An arginine on a loop of Roundabout 1, from the coral Desmophyllum pertusum, marked one edge of the site, offering both a positive tip and a long hydrocarbon stem. Nearby strands mixed nonpolar side chains with further basic ones. The starting design was an acidic, helical minibinder of 92 residues.

Target sequence: MAVPPQFTETLDRVIKVTYNSVASISCRVFGFPAPTIVWSRGLVSLPQGRTTITNGTLNISNFSPQDSGTYQCKATNKLGYVRALTTLIYAKPGKNQ

Starting binder: DDEFFSEENAKLFSEEDLEVLKALLEFIEEDDDFDEDSAAKLIADLFEIFLEEAEEEFDEDDEEAEEFKEKAYNFLEEIFDFIRDHFDDDDQ

Modelled complex:
Amino acid sequence: MAVPPQFTETLDRVIKVTYNSVASISCRVFGFPAPTIVWSRGLVSLPQGRTTITNGTLNISNFSPQDSGTYQCKATNKLGYVRALTTLIYAKPGKNQ
Amino acid sequence: DDEFFSEENAKLFSEEDLEVLKALLEFIEEDDDFDEDSAAKLIADLFEIFLEEAEEEFDEDDEEAEEFKEKAYNFLEEIFDFIRDHFDDDDQ
């Protein structure tokens, strides 16, 4: 009955976040027992006060250039884990042209 | 580019890590709005993550860790040369 964590959708490896947008990345995983999903950002903390994680979806409001970087989703249950990396990149103003 | 993922360099990191690196390099190469400083910082940050994860596999005084680190830095220098060359296209 137990199932190790498995990604049900491929995580985008690079995501461009336009100015005035919220960064939103979903880590979609199946497993039984339901895996615990942890988002992390290498050696630095996730943006304090601007980050929410709901049902495996990472949301970063007020995305700024300093938030650009590589983020990790790691999903774990007692049978094992899977992980994936995604790099978020702040779009520079003026892209409209 | 493809040459950065030679058999020698591919042995330094996991396939998933190399795919993330490749995707980032392709994005930097294709996006005209991207600047050199931001590109270099993203690559350096990614390599720091790669190195921290790899160091967990070695003891503190392991000679293999020093060889790995030297090879990783050489690879990183090749990538920085690629990035610099990309952004210097309008040098005359």

The structures and all effects on binding described here were computed, not measured. Every change was made in the binder, and each candidate was built on the current lead, the best design up to that point.

## Candidate 1

For the D17T, E19R, A23M, F27L variant, predicted affinity declined sharply, and no reliable complex emerged. Binder D17 had formed a salt bridge with target R83, E19 and A23 had rested against target R13, and F27 had covered target V14, K16 and I89. Removing one acid and turning another into an arginine probably suited this basic surface poorly, though the four changes could not be separated.

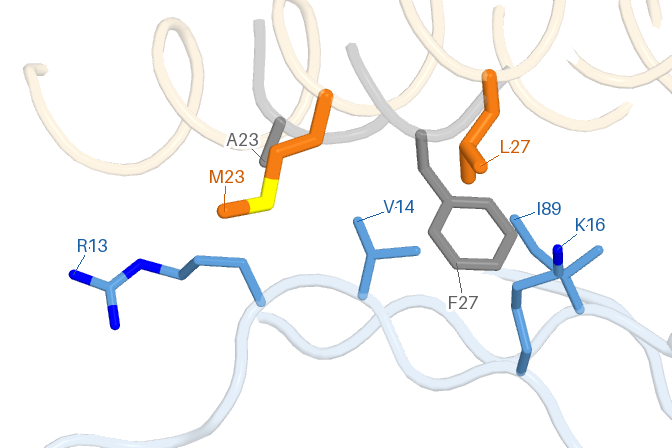
F27L and A23M near target R13, V14, K16 and I89, with old side chains gray, new ones orange and target residues blue. Dashes in these pictures mark polar contacts in a single prediction; the text counts only contacts that most of the models share.

## Candidate 2

The F34I, E52P variant was predicted to engage the target more strongly than the starting design, and became the current lead. Binder F34, in a loop, had touched target I89, and E52, in helix 3, had touched target L43. Neither replacement kept a consistent contact, so the contacts did not explain the gain.

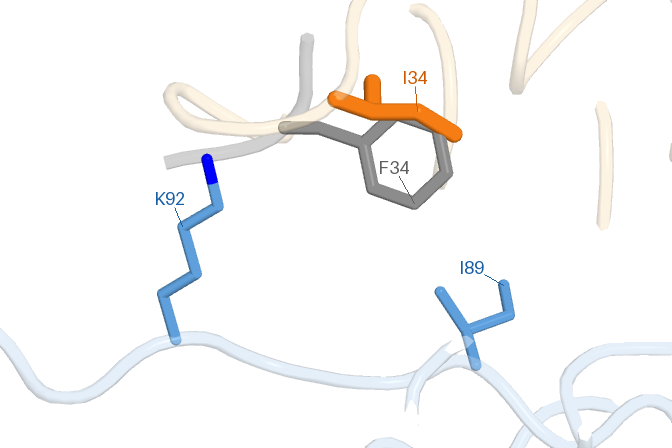
F34I beside target I89 and K92.

## Candidate 3

Under D31W with E53G, the modelled interaction was strongly disfavoured. Both binder acids had made salt bridges, D31 with target K16 and E53 with target R83, and the variant found no dependable placement. Beyond the lost charges, tryptophan may have been too bulky for the loop site, while glycine offered no side chain and tends to loosen a helix.

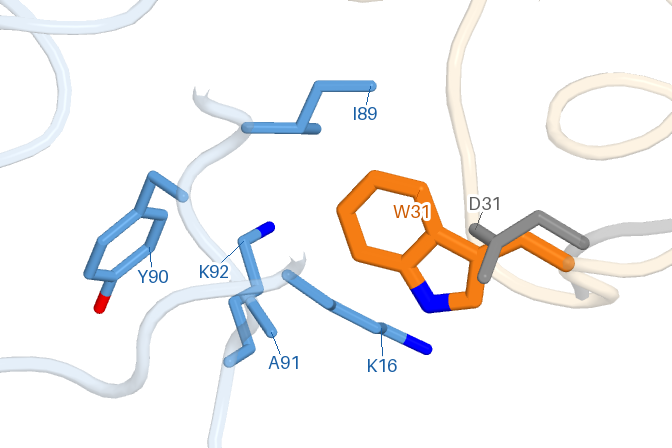
D31W laid onto the earlier design's pose, near target K16, I89 and K92.

## Candidate 4

Under E16N with D17R, predicted binding was much worse, and the complex could not be modelled with confidence. These neighbours in helix 2 had paired with target R13 and R83, respectively. Asparagine removed one negative charge and arginine reversed the other, plausibly replacing attraction to R83 with repulsion.

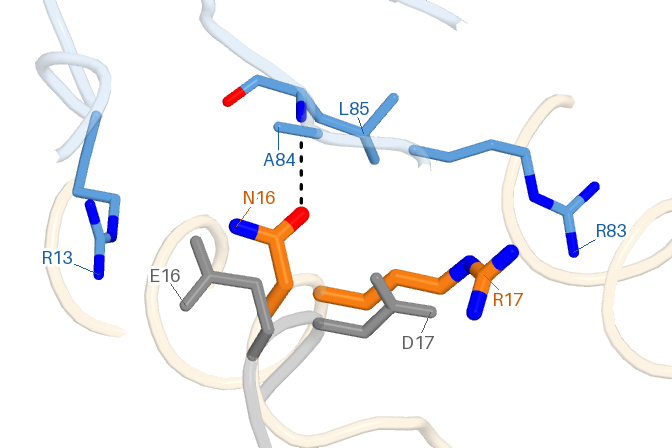
E16N and D17R near target R13 and R83.

## Candidate 5

According to the prediction, L24D, L46I and E56N made the binder far worse at holding the target, leaving its position uncertain. Binder L24 had grazed target V14, T87 and I89, L46 had leaned on target T70, and E56 had no regular partner. The likeliest problem was a charge at position 24, since shielding a carboxylate from water among largely nonpolar neighbours is costly.

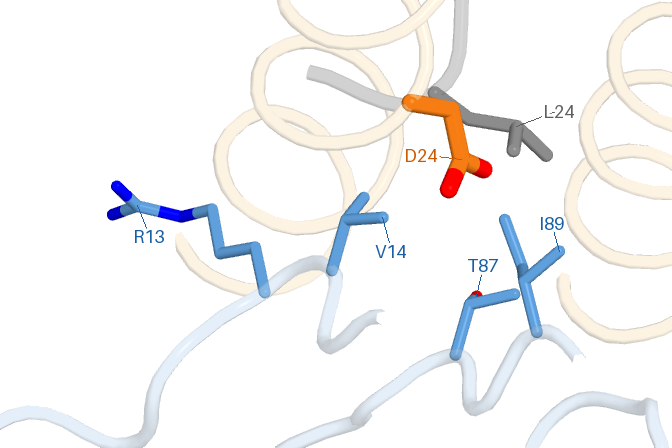
L24D laid onto the earlier design's pose, near target V14, T87 and I89.

## Candidate 6

For the D31S, I49V, D89E variant, computed affinity declined. Binder S31 lost the salt bridge to target K16 and gained nothing in its place. In helix 3, the shorter V49 still reached target T70 and L85 but no longer G42, suggesting that isoleucine filled this spot better. Binder position 89 stayed out of contact, and the bridge from binder E16 to target R13 also disappeared.

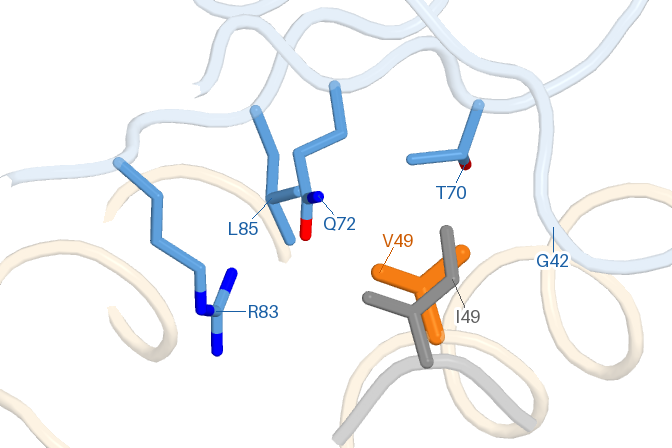
I49V among target G42, T70 and L85.

## Candidate 7

The F27I, E53M variant was predicted to engage the target far less strongly than the current lead. It had no credible bound arrangement. Binder F27 had spanned target V14, K16 and I89, and E53 had both lain along target R83 and paired with its charge. The replacements were nonpolar and could in principle have packed there, so the old contacts gave no clear cause.

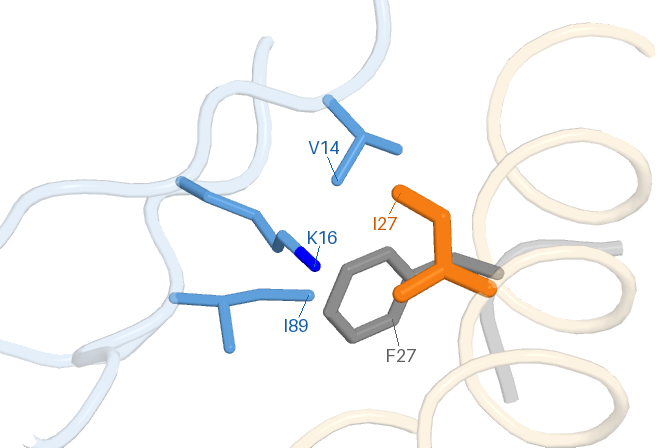
F27I facing target V14, K16 and I89.

## Candidate 8

Under F27T, D31S and P52N, the predicted interaction was favoured, and this became the current lead. The smaller binder T27 kept target V14 and K16 but released I89, which binder I34 now touched. Binder S31 hydrogen-bonded to target K16, while D33 took over the salt bridge. In helix 3, N52 brushed target L43, and D45 gained a hydrogen bond to the backbone of target T70.

D31S had also appeared in candidate 6, without that bond to K16, so its effect seemed to depend on its surroundings. Removing the ring at 27 may have let the loop settle closer.

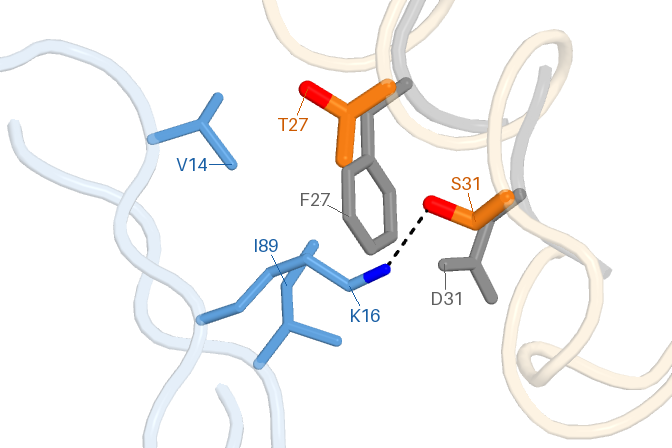
F27T and D31S near target V14, K16 and I89.

## Candidate 9

Under V20I, L24I, D33E and L42F, modelled binding was much worse, with no trustworthy complex. Binder V20 had met target R13 and L85, L24 had skimmed target V14, T87 and I89, D33 had paired with target K16, and L42 had contacted target S68 and I89. Each change preserved the general chemistry, but three added bulk, suggesting that shape mattered across this closely fitted surface.

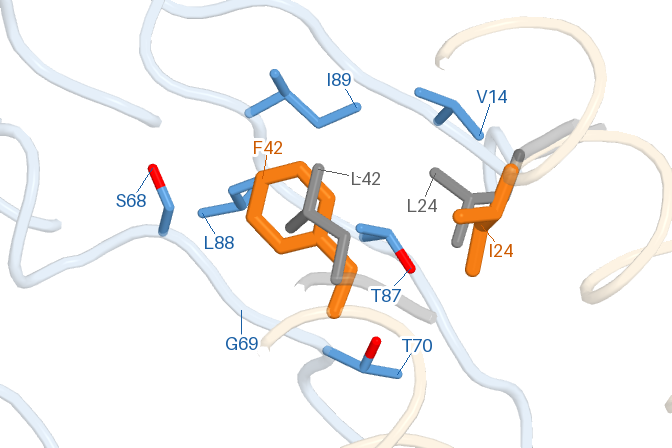
L42F and L24I near target V14, S68, T87 and I89.

## Candidate 10

According to the prediction, E16K with D33N made the binder worse at holding the target. Binder E16 had only light contact with target R83 and A84, and the lysine had none that lasted. Binder N33 hydrogen-bonded to the backbone of target K92 but, being neutral, gave up the salt bridge to target K16. The bond from binder D45 to target T70 was also lost. Both changes made the binder less negative, a probable disadvantage against this site.

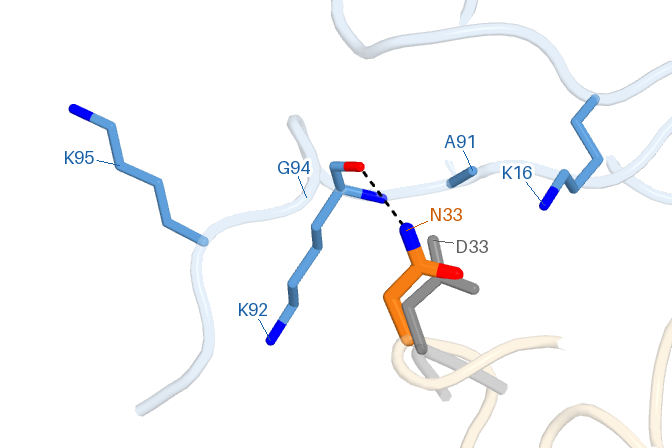
D33N near target K16, A91 and K92.

## Candidate 11

For the T27F, I34F, N52E variant, predicted affinity fell steeply and the binding mode became uncertain. All three changes restored starting residues. In the current lead, binder T27 had touched target V14 and K16, I34 had touched target I89, and N52 had grazed target L43. The returning rings may have been incompatible with the arrangement around K16 and I89, although the acid at 52 could also have contributed.

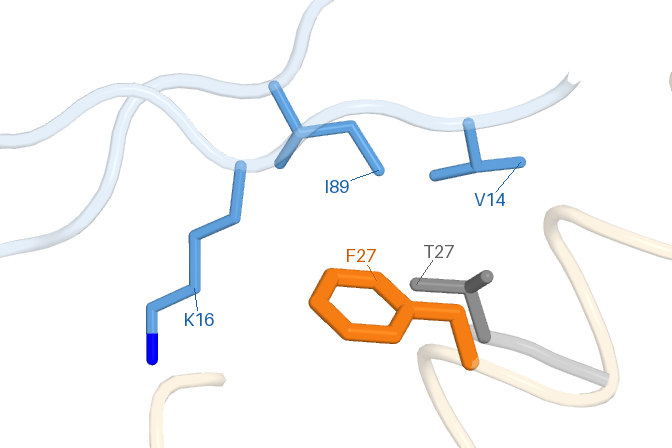
T27F beside target V14, K16 and I89.

## Candidate 12

The A23W, T27F, E48Y variant was predicted to engage the target much less strongly than the current lead, and yielded no convincing complex. Binder A23 had sat against target R13, T27 against target V14 and K16, and E48 against target L43. Aromatic rings can lie well on arginine or leucine, but they need room. Crowding by the two on helix 2 was a reasonable suspicion.

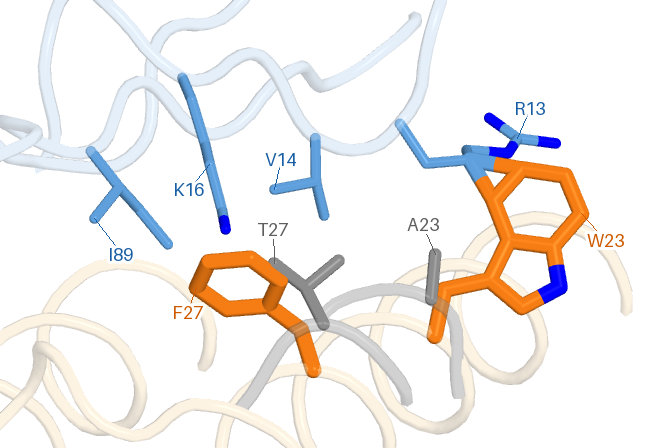
T27F and A23W near target R13, V14, K16 and I89.

## Candidate 13

Under S38M, N52L, E53I and D85E, the computed interaction was favoured, giving a new current lead. Binder L52 rested on target G42 and L43, where asparagine had only brushed L43. Binder I53 traded the salt bridge with target R83 for nonpolar contact with R83 and L85. Binder positions 38 and 85 made no persistent contact, while D33 gained a hydrogen bond to the backbone of target K92.

Better nonpolar coverage by helix 3 probably helped. The bridge from 53 was dispensable here, but methionine at that position had accompanied a large predicted loss in candidate 7, so shape or neighbouring changes presumably mattered too.

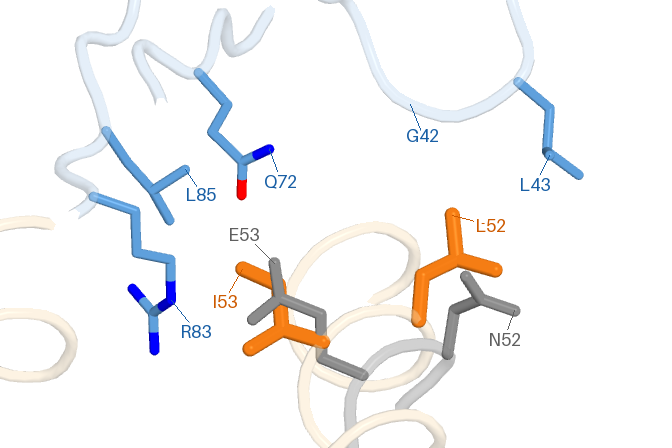
E53I and N52L near target G42, L43, R83 and L85.

## Candidate 14

Under D2P with L42A, predicted binding was better, and the variant became the current lead. Binder position 2 made no stable contact before or after. In helix 3, A42 kept target I89 but let go of S68. Binder L24 now sat firmly against target V14, and D33 touched target A91, its bond to K92 becoming a backbone-to-backbone one. The smaller residue at 42 may have allowed a closer approach, though it was not tested alone.

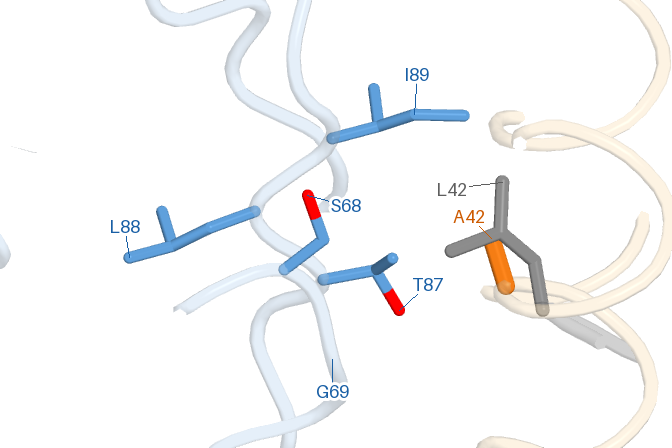
L42A near target S68, G69 and I89.

## Candidate 15

According to the prediction, L24K, A42L and L52A made the binder far worse at holding the target. No well-defined complex remained. Binder L24 had covered target V14 and T87, A42 had met target I89, and L52 had covered target G42 and L43. As in candidate 5, a charge at 24 faced a largely nonpolar patch. Renewed bulk at 42 and the shortened side chain at 52 may have added to the loss.

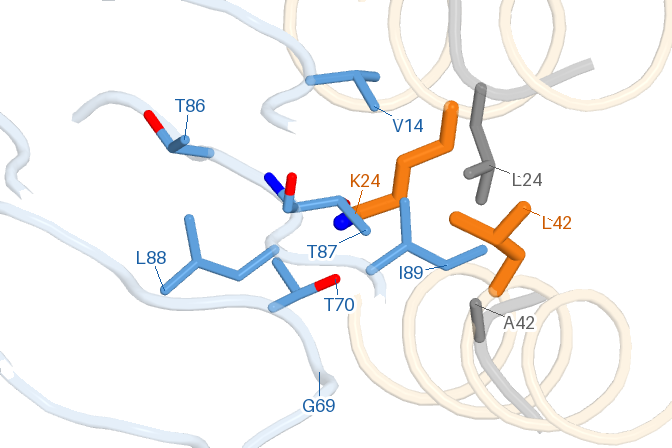
L24K and A42L laid onto the earlier design's pose, near target V14, T87 and I89.

## Candidate 16

For the E16K, V20E, S31L, A42G variant, modelled affinity dropped heavily, and the binder's placement was unreliable. Binder E16 had been free of regular contacts, V20 had rested on target R13, S31 had hydrogen-bonded to target K16, and A42 had touched target I89. Leucine could not supply the serine's bond, and glycine lacked the alanine's methyl group. Glutamate at 20 might have attracted R13, but may have sat too deep in the interface for a charge.

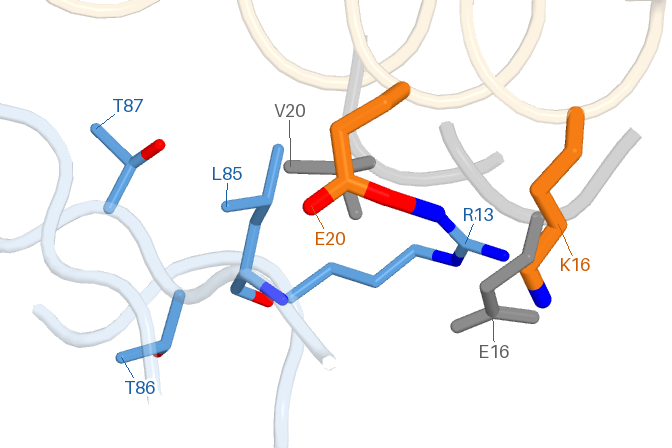
V20E and E16K near target R13 and L85.

## Candidate 17

The E16P, E19Y variant was predicted to engage the target about as strongly as the current lead, which was retained. Binder position 16 remained out of contact, and Y19 lay against target R13 as the glutamate had. Binder D45 lost its contact with target G69. Position 19 therefore did not appear to need a negative charge.

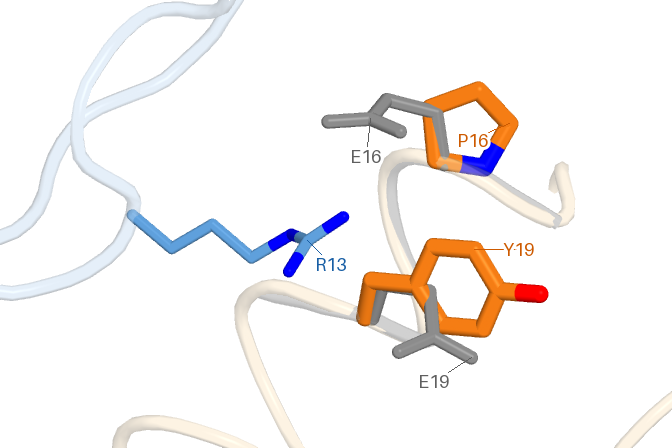
E19Y and E16P with target R13.

## What the target wanted

The best design overall was candidate 14, predicted to bind far better than the start and with a confidently modelled interface. It carried D2P, F27T, D31S, F34I, S38M, L42A, E52L, E53I and D85E. In its final model, binder M38 also contacted target P65, S68, I89 and Y90, which had not been evident when it was introduced.

Final binder: DPEFFSEENAKLFSEEDLEVLKALLETIEESDDIDEDMAAKAIADLFEIFLLIAEEEFDEDDEEAEEFKEKAYNFLEEIFDFIREHFDDDDQ

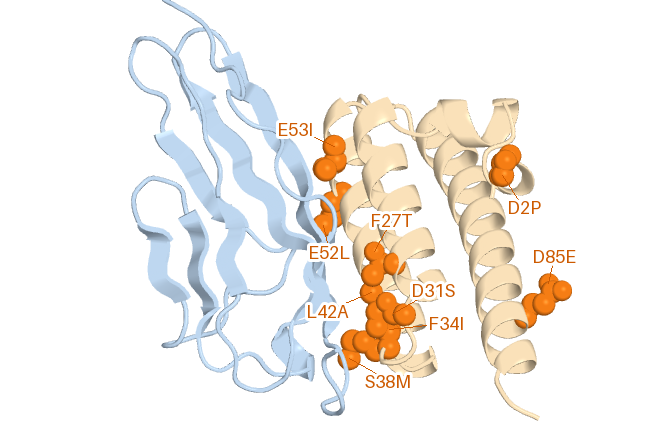
The whole final complex, with the target pale blue, the binder pale orange and side chains that differ from the start as orange spheres.

Because changes came in groups, the lessons for single positions remained inferences. The predictions favoured a nonpolar centre, with binder L24 against target V14 and T87, and binder I34, M38 and a small A42 around target I89. Along helix 3, they favoured L46, I49, F50, L52 and I53 covering the patch formed by target G42, L43, T70, L85 and R83. Compact residues suited binder positions 20 and 23 beside target R13, as did threonine at 27 beside target V14 and K16, while 19 accepted glutamate or tyrosine.

Around that centre, the predictions favoured specific polar partners: binder D17 for target R83, S31 and D33 for target K16, and D45 for the backbone of target T70. They argued against charges at binder positions 20 and 24, added bulk at 23, 27, 31 or 42, and replacing the acids of helix 2 with basic residues that would face the target's arginines.